The target is a phage ABA sandwich domain-containing protein from Burkholderiales.

Target sequence: MNDRMLLEAAARAAGIVGTYDEPIPGICGIYEPVIGGADCPWNPLANDGQALRLAVKLHIQISIYKESATVWAHTPELLGYGSGGCPSYQAHSLISEPFGGDPNAATRRAIVRAAAAMGSKSNRS

Starting minibinder sequence: SSEAERRRIRERAEAAAERAEKKLKQISEEVKQSKEFKELVKAVENGASPEEIAELVNDVNKAHPGLPAQLLIDFIMDLVVAVRNMALLQ

Structure prediction before any mutation:
């Protein structure tokens, strides 16, 4: 899935309204339909704050493993409660990203991929 | 290259294996004997990519919905560290 498809699917999951555009090479993402709001695109692949807000909004759990140079992102899906009343969760939209020399970029990408999987799976019964 | 470096690699492998073993004790025998879990462990031992590991972790979660996903991921990441460091000693 290319970055445009990821951003469009993640935007659907997050309720972000707009269209993908790249008006200047390298400046891309989801733009609002009207001028006068935020002037920058929504692109959590490239923006730390937007990625963090996306993870918080969708309850994306992030786990960073230094020794294996890997980040995992997933949405916990509540299955129910066990005999002791403790919640039981299944990982849905489970994503693993290697750091690849830039752990921040890997983390942003893991968050976006997990969100995109949610936006793609919302049409499944 | 140095003997001190090889000793540190061995120590990391052993520590990761010990952490993995402790987590494995928390995983039920039913899960450990399952096809999905065995396939995941074999893939890790064979150096599978992060993408392949994630797919196999998901298969285990689907087959065993009572298994906490975080426990499984923590176990597999320790196993990856152990396998990688053991490979460096070869």
């Amino acid at each position: 899935m290319n970055d445009r498809m990821l951003l469009e699917a993640a935007a659907r999951a997050a309720g972000i309204v707009g269209t993908y555009d790249e008006p200047i090479p390298g400046i891309c993402g989801i733009y609002e339909p009207v001028i006068g709001g935020a002037d920058c695109p929504w692109n959590p692949l490239a923006n730390d704050g937007q990625a963090l807000r996306l993870a918080v909004k969708l309850h994306i759990q992030i786990s960073i493993y230094k020794e294996s140079a890997t980040v995992w992102a997933h949405t916990p899906e509540l299955l129910g409660y066990g005999s002791g009343g403790c919640p039981s969760y299944q990982a849905h939209s489970l994503i693993s990203e290697p750091f690849g020399g830039d752990p921040n970029a890997a983390t942003r990408r893991a968050i976006v991929r997990a969100a995109a999987a949610m936006g793609s799976k919302s049409n499944r019964s | 290259s140095s003997e001190a470096e090889r000793r540190r690699i061995r120590e990391r492998a052993e520590a990761a294996a010990e952490r993995a073993e402790k987590k494995l004790k928390q995983i039920s025998e039913e899960v450990k004997q399952s096809k999905e879990f065995k396939e995941l462990v074999k893939a890790v031992e064979n150096g599978a990519s992060p993408e392949e590991i994630a797919e196999l972790v998901n298969d285990v979660n689907k087959a065993h919905p009572g298994l906490p996903a975080q426990l499984l991921i923590d176990f597999i990441m320790d196993l990856v560290v152990a396998v990688r460091n053991m490979a460096l000693l070869q």

All structures here are predicted, and the binding outcomes are computed from them rather than measured.

## Candidate 1: Met77 to Tyr

Predicted affinity for the target after swapping the binder's Met77 to Tyr is sharply reduced. In the starting design, this methionine in helix 5 rests against the target's Tyr65, Thr70 and Trp72. With tyrosine, the binder cannot be placed reliably. A flexible side chain probably fits among these residues better than a broad, rigid ring.

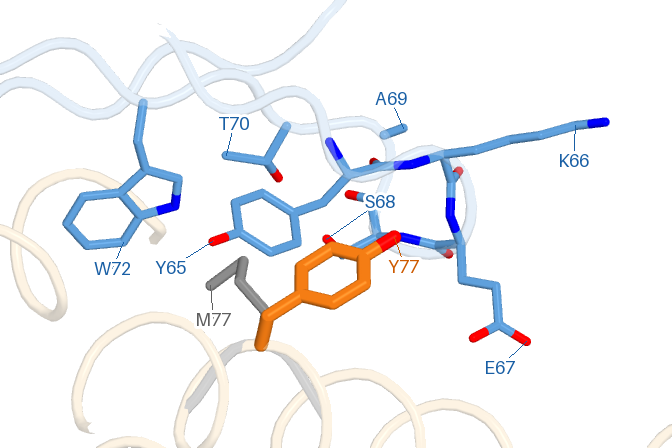
Met77 to Tyr is overlaid on the earlier pose, with the old side chain gray, the new one orange and target residues, including Tyr65, Thr70 and Trp72, blue. These views use one predicted model apiece and draw its polar contacts as dashes; the text counts only contacts that most of the models share.

## Candidate 2: Arg84 to Thr

For the Arg84 to Thr variant, the predicted binding affinity declines steeply. Arg84, further along helix 5, hydrogen bonds to the backbone of the target's Ser68, and the variant has no dependable docking position. Threonine can also form hydrogen bonds, but is likely too short to make this one.

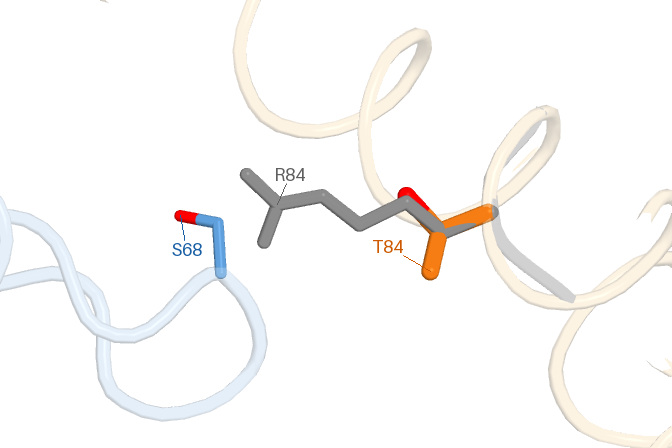
Arg84 to Thr is overlaid on the earlier pose beside the target's Ser68.

## Candidate 3: Ala54 to Arg

Relative to the working design, Ala54 to Arg greatly weakens the modelled association with the target. The alanine, in helix 4, lies against the target's Trp72. Arginine leaves the binder's placement uncertain. One possible cause is that it brings a long, positive side chain near the target's Arg113, which is also positive.

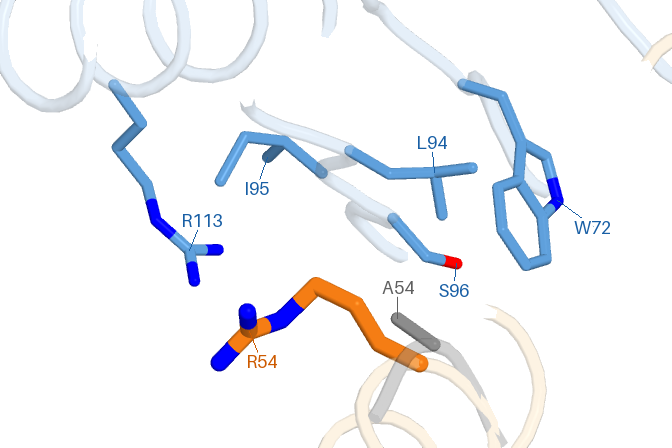
Ala54 to Arg is overlaid on the earlier pose near the target's Trp72, Ser96 and Arg113.

## Candidate 4: Asp74 to Ser

Swapping Asp74 to Ser strongly destabilizes the predicted complex. From helix 5, the aspartate hydrogen bonds to the target's Tyr65, whereas the serine variant yields no trustworthy arrangement of the two chains. A carboxylate is a good acceptor for a tyrosine hydroxyl, and the shorter, neutral serine probably cannot stand in for it.

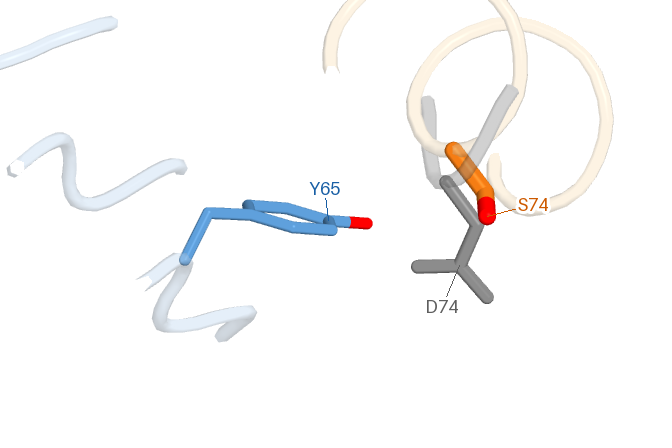
Asp74 to Ser is shown with the target's Tyr65.

## Candidate 5: Pro68 to Ser

In predicted affinity, Pro68 to Ser is an improvement over the working design. Neither residue keeps a steady hold on the target from this loop before helix 5. Elsewhere, the binder's Ala69 gains contact with the target's Leu94, while the binder's Ile53 loses contact with the target's Trp72. Removing a rigid proline may let the loop settle differently, though the contacts do not establish this. The swap joins the working design.

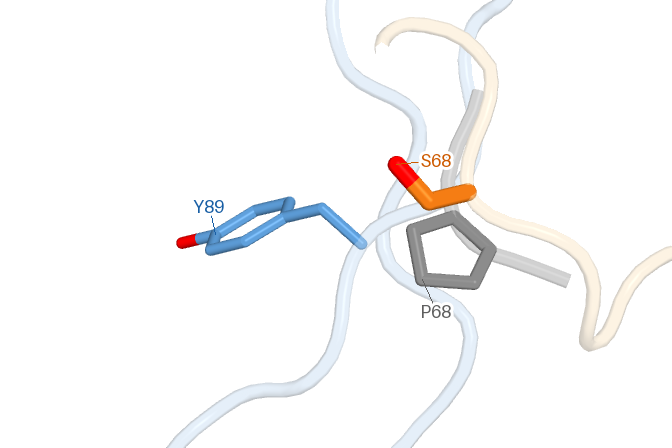
Pro68 to Ser is shown with the target's Tyr89.

## Candidate 6: Leu56 to Lys, Gln70 to Asn, Ile73 to Leu

Predicted affinity after Leu56 to Lys, Gln70 to Asn and Ile73 to Leu is much reduced. In helix 5, Gln70 hydrogen bonds to the target's Ser63 and Tyr65, while the shorter asparagine bonds only to the target's Gln61. Leucine at 73 keeps isoleucine's contacts with the target's Tyr65 and Trp72, and position 56 in helix 4 has no lasting contact either way.

The binder's Val57 also shifts from the target's Trp72 to Leu94, which the binder's Asn58 and Asn61 no longer touch. The lost hydrogen bonds are a plausible cause, but the three swaps cannot be separated.

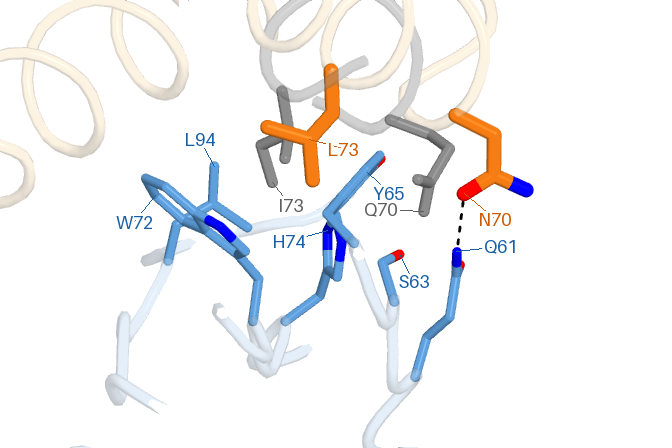
Gln70 to Asn and Ile73 to Leu are shown with the target's Gln61, Ser63, Tyr65 and Trp72.

## Candidate 7: Ala54 to Leu

For the Ala54 to Leu variant, the expected affinity falls a long way. Alanine now only grazes the target's Trp72 and Ser96, yet the larger leucine gives no reliable docked structure. Together with the arginine result, this suggests that bulk alone, whether greasy or positive, does not suit the site.

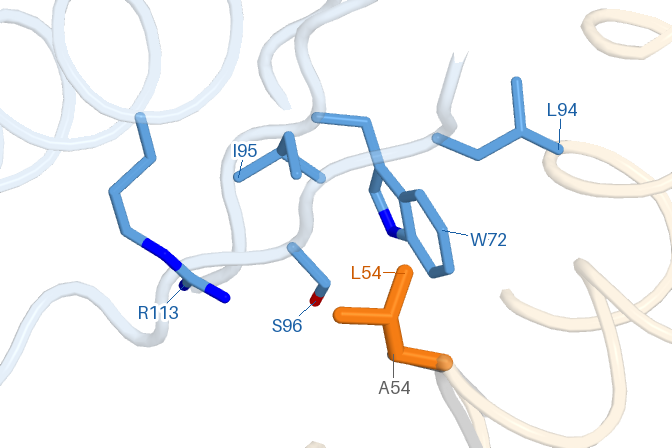
Ala54 to Leu is overlaid on the earlier pose near the target's Trp72, Ser96 and Arg113.

## Candidate 8: Lys62 to Arg

Compared with the working design, Lys62 to Arg does not appreciably alter the predicted association. The lysine, in helix 4, has no consistent partner on the target, and arginine only brushes the target's Gln90. Keeping the same charge at the edge of the interface seems to matter little, and Lys62 stays.

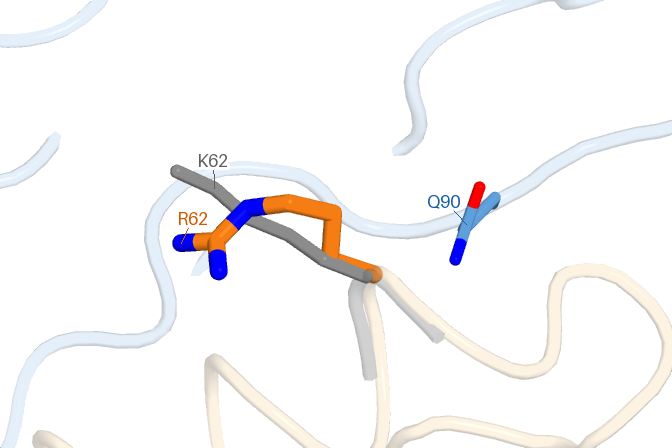
Lys62 to Arg is shown with the target's Gln90.

## Candidate 9: Asn61 to Thr, Gln70 to Leu, Ile73 to Ser

Together, Asn61 to Thr, Gln70 to Leu and Ile73 to Ser severely destabilize the modelled complex. Asn61 in helix 4 leans on the target's Leu94, whereas threonine just skims the target's His92. Leucine at 70 meets the target's Gln61 and His74, but cannot form glutamine's hydrogen bonds to Ser63 and Tyr65. Serine at 73 still touches the target's Trp72 but loses Tyr65.

Elsewhere, the binder's Ile53 regains the target's Trp72, and the binder's Ala54 and Val57 meet the target's Leu94 as Ala69 leaves it. These new contacts apparently do not make up for the losses, though no single swap can be blamed.

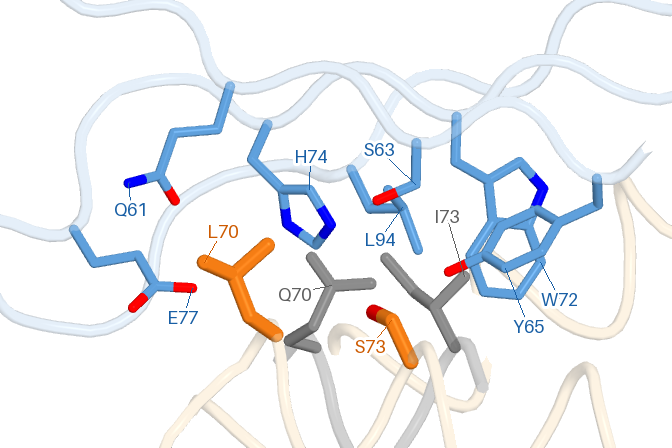
Gln70 to Leu and Ile73 to Ser are shown with the target's Gln61, Ser63, Tyr65, Trp72 and His74.

## Candidate 10: Asp74 to Glu

Asp74 to Glu marks a large decline from the working design in computed affinity. Aspartate hydrogen bonds to the target's Tyr65, while glutamate, with the same charge and one more carbon, leaves the docking unresolved. Since serine also fares badly, the site appears to need a carboxylate at just the right distance.

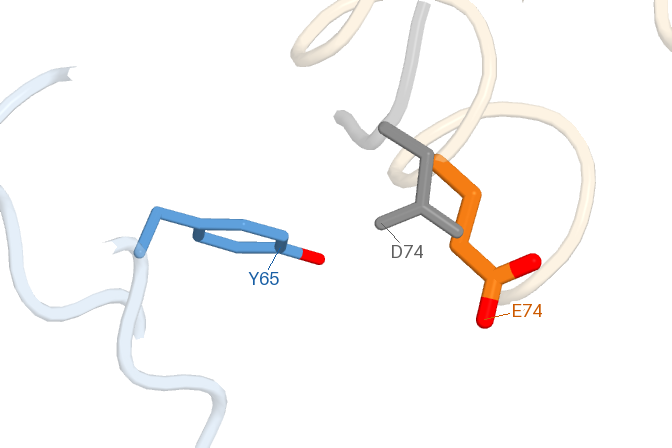
Asp74 to Glu is shown with the target's Tyr65.

## Candidate 11: Gly47 to Leu, Pro50 to Gln, Ala54 to Glu

Predicted affinity after Gly47 to Leu, Pro50 to Gln and Ala54 to Glu is improved. Position 47, in a loop, stays clear of the target. At position 50 in helix 4, where proline has no steady contact in the working design, glutamine lies against the target's Thr70 and Ser96 and hydrogen bonds to the latter.

Where Ala54 makes only glancing contact, glutamate packs against the target's Trp72, Ile95 and Ser96. It also hydrogen bonds to both the side chain and backbone of Ser96 and forms a salt bridge with the target's Arg113. A carboxylate complements these groups as arginine and leucine cannot, but this candidate alone does not divide the credit. All three swaps enter the working design.

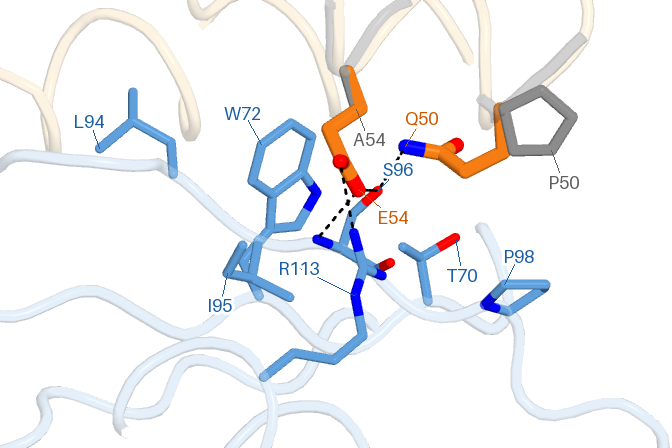
Pro50 to Gln and Ala54 to Glu are shown with the target's Thr70, Trp72, Ile95, Ser96 and Arg113.

## Candidate 12: Asn58 to Trp

For the Asn58 to Trp variant, the predicted affinity declines. Asn58 in helix 4 touches the target's Leu94 and hydrogen bonds to its backbone. Tryptophan spreads over the target's His92, Ser93 and Leu94 without that bond. The binder's Pro65 gains a backbone hydrogen bond to the target's Ser88, while the binder's Ala69 loses the target's Leu94. A small, well-placed amide seems to be worth more here than broader coverage.

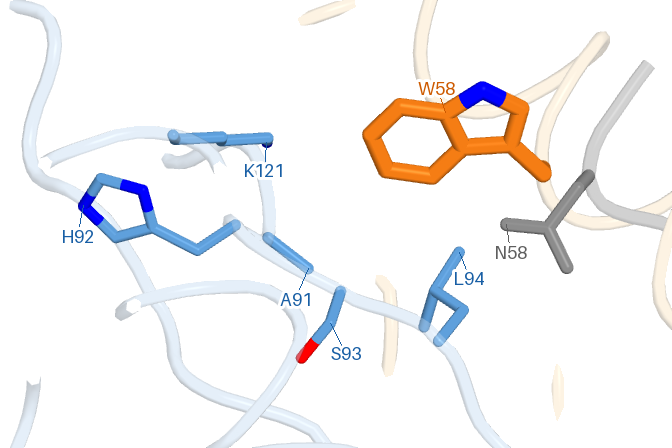
Asn58 to Trp is shown with the target's His92, Ser93 and Leu94.

## Candidate 13: Arg12 to Tyr, Gln70 to Val, Asp74 to Ile

Relative to the working design, Arg12 to Tyr, Gln70 to Val and Asp74 to Ile greatly weaken the predicted association. In helix 1, tyrosine rests on the target's Glu67, which Arg12 hardly reaches. Valine gives up Gln70's hydrogen bonds to the target's Gln61, Ser63 and Tyr65, keeping only faint contact with Gln61, Tyr65 and His74. Isoleucine touches the target's Tyr65 but loses Asp74's hydrogen bond. Stripping these polar partners probably drives the decline, in line with the earlier swaps at 74, although none is isolated here.

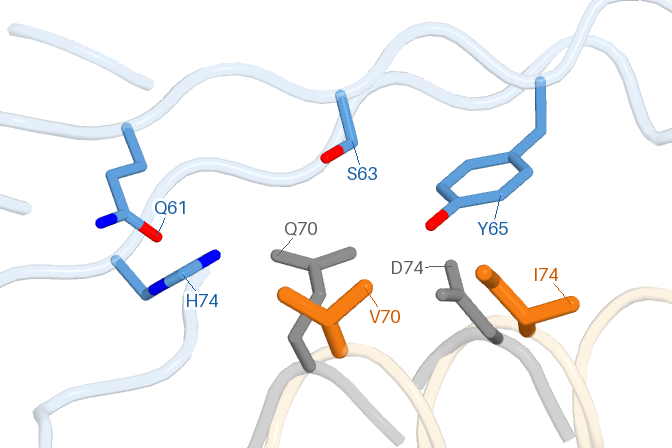
Gln70 to Val and Asp74 to Ile are shown with the target's Gln61, Ser63, Tyr65 and His74.

## Candidate 14: Glu54 to Val

Glu54 to Val destabilizes the predicted complex. Valine keeps contact with the target's Trp72, but loses Ile95, the hydrogen bonds to Ser96 and the salt bridge to Arg113. The binder's Gln50 also stops packing against the target's Thr70 and Ser96, the binder's Met77 leaves that threonine, and the binder's Asp78 comes near the like-charged target Glu67. This single swap supports a contribution from Glu54 itself, perhaps partly through holding neighboring contacts in place.

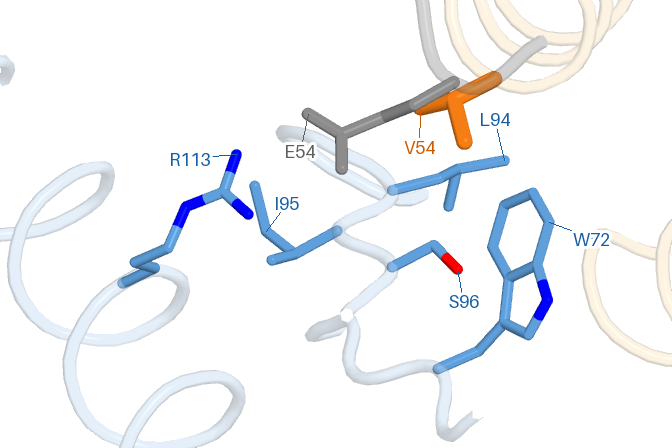
Glu54 to Val is shown with the target's Trp72, Ile95, Ser96 and Arg113.

## Candidate 15: Arg19 to Lys

In predicted affinity, Arg19 to Lys shows no real departure from the working design. Arg19 in helix 1 forms a salt bridge with the target's Glu67, which lysine scarcely touches. The bridge appears dispensable, at least while the positive charge remains. Arg19 is retained.

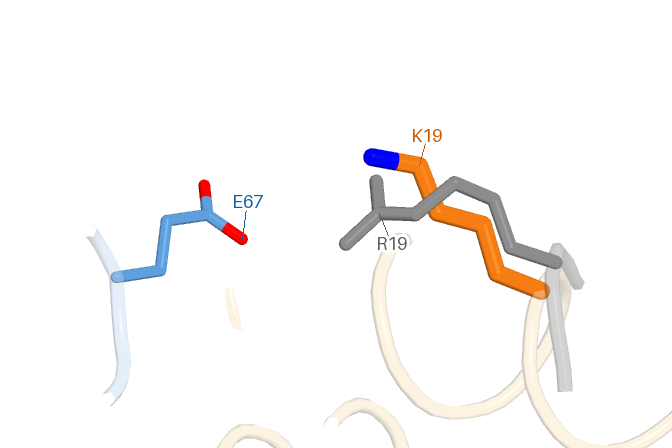
Arg19 to Lys is shown with the target's Glu67.

## Candidate 16: Ile73 to Phe

Predicted affinity after Ile73 to Phe is drastically reduced. Isoleucine nestles among the target's Tyr65, Trp72 and Leu94, while phenylalanine leaves the binder without a credible docking position. Both are hydrophobic, so the ring's size and shape are the likely problem.

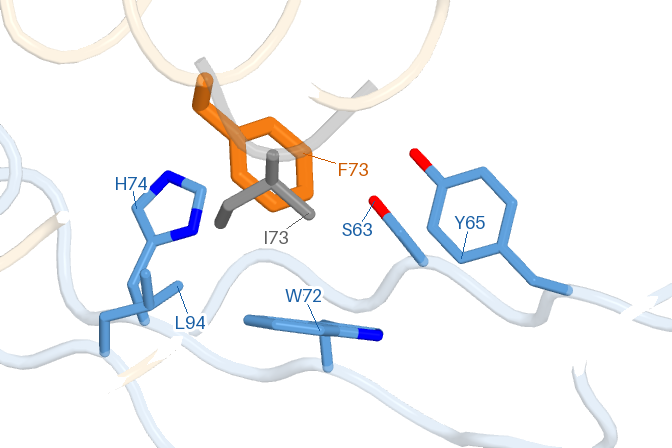
Ile73 to Phe is shown with the target's Tyr65, Trp72 and Leu94.

## Candidate 17: Gln50 to Leu

For the Gln50 to Leu variant, the predicted affinity holds roughly steady. Leucine loses glutamine's hydrogen bond to the target's Ser96, but still touches Thr70 and Ser96 and extends to the target's Glu97 and Pro98. The extra packing may offset the bond, or the bond may contribute little. Gln50 stays.

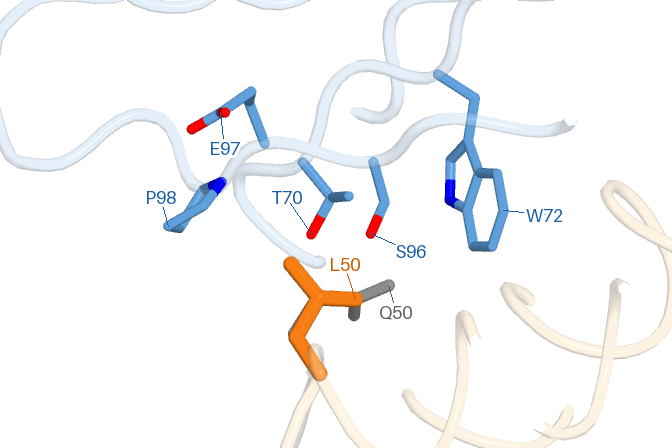
Gln50 to Leu is shown with the target's Thr70, Ser96, Glu97 and Pro98.

## What the target wants

The best design overall is candidate 11, which carries Gly47 to Leu, Pro50 to Gln, Ala54 to Glu and Pro68 to Ser. It is predicted to bind far better than the starting design, with a confidently modelled interface.

Final sequence: SSEAERRRIRERAEAAAERAEKKLKQISEEVKQSKEFKELVKAVENLASQEEIEELVNDVNKAHPGLSAQLLIDFIMDLVVAVRNMALLQ

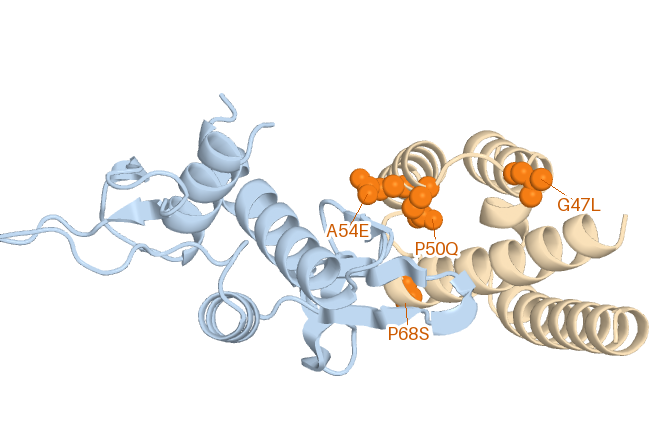
The whole final complex is shown with the target pale blue, the binder pale orange and the side chains that differ from the start as orange spheres.

The predictions favor a binder whose helices 4 and 5 cover the target's strands around Tyr65 and Trp72, along with nearby Leu94. In helix 5, they favor nonaromatic, hydrophobic Ile73 and Met77, with Asp74 bonding to the target's Tyr65 and a long Arg84 reaching the backbone of the target's Ser68. The binder's Gln70 bonds to the target's Gln61, Ser63 and Tyr65 and looks worth keeping, though it is only ever replaced alongside other swaps.

In helix 4, the predictions favor an acidic Glu54 facing the target's Ser96 and Arg113, and a compact, polar Asn58 at the backbone of the target's Leu94. Serine is preferred to proline at the binder's loop position 68. There is more freedom at binder position 50, which takes glutamine or leucine, and at 19 and 62, which take arginine or lysine.

The predictions argue against aromatic rings at binder positions 58, 73 and 77, a positive or purely hydrophobic side chain in place of Glu54, a shorter or longer substitute for Asp74, and a short side chain at 84.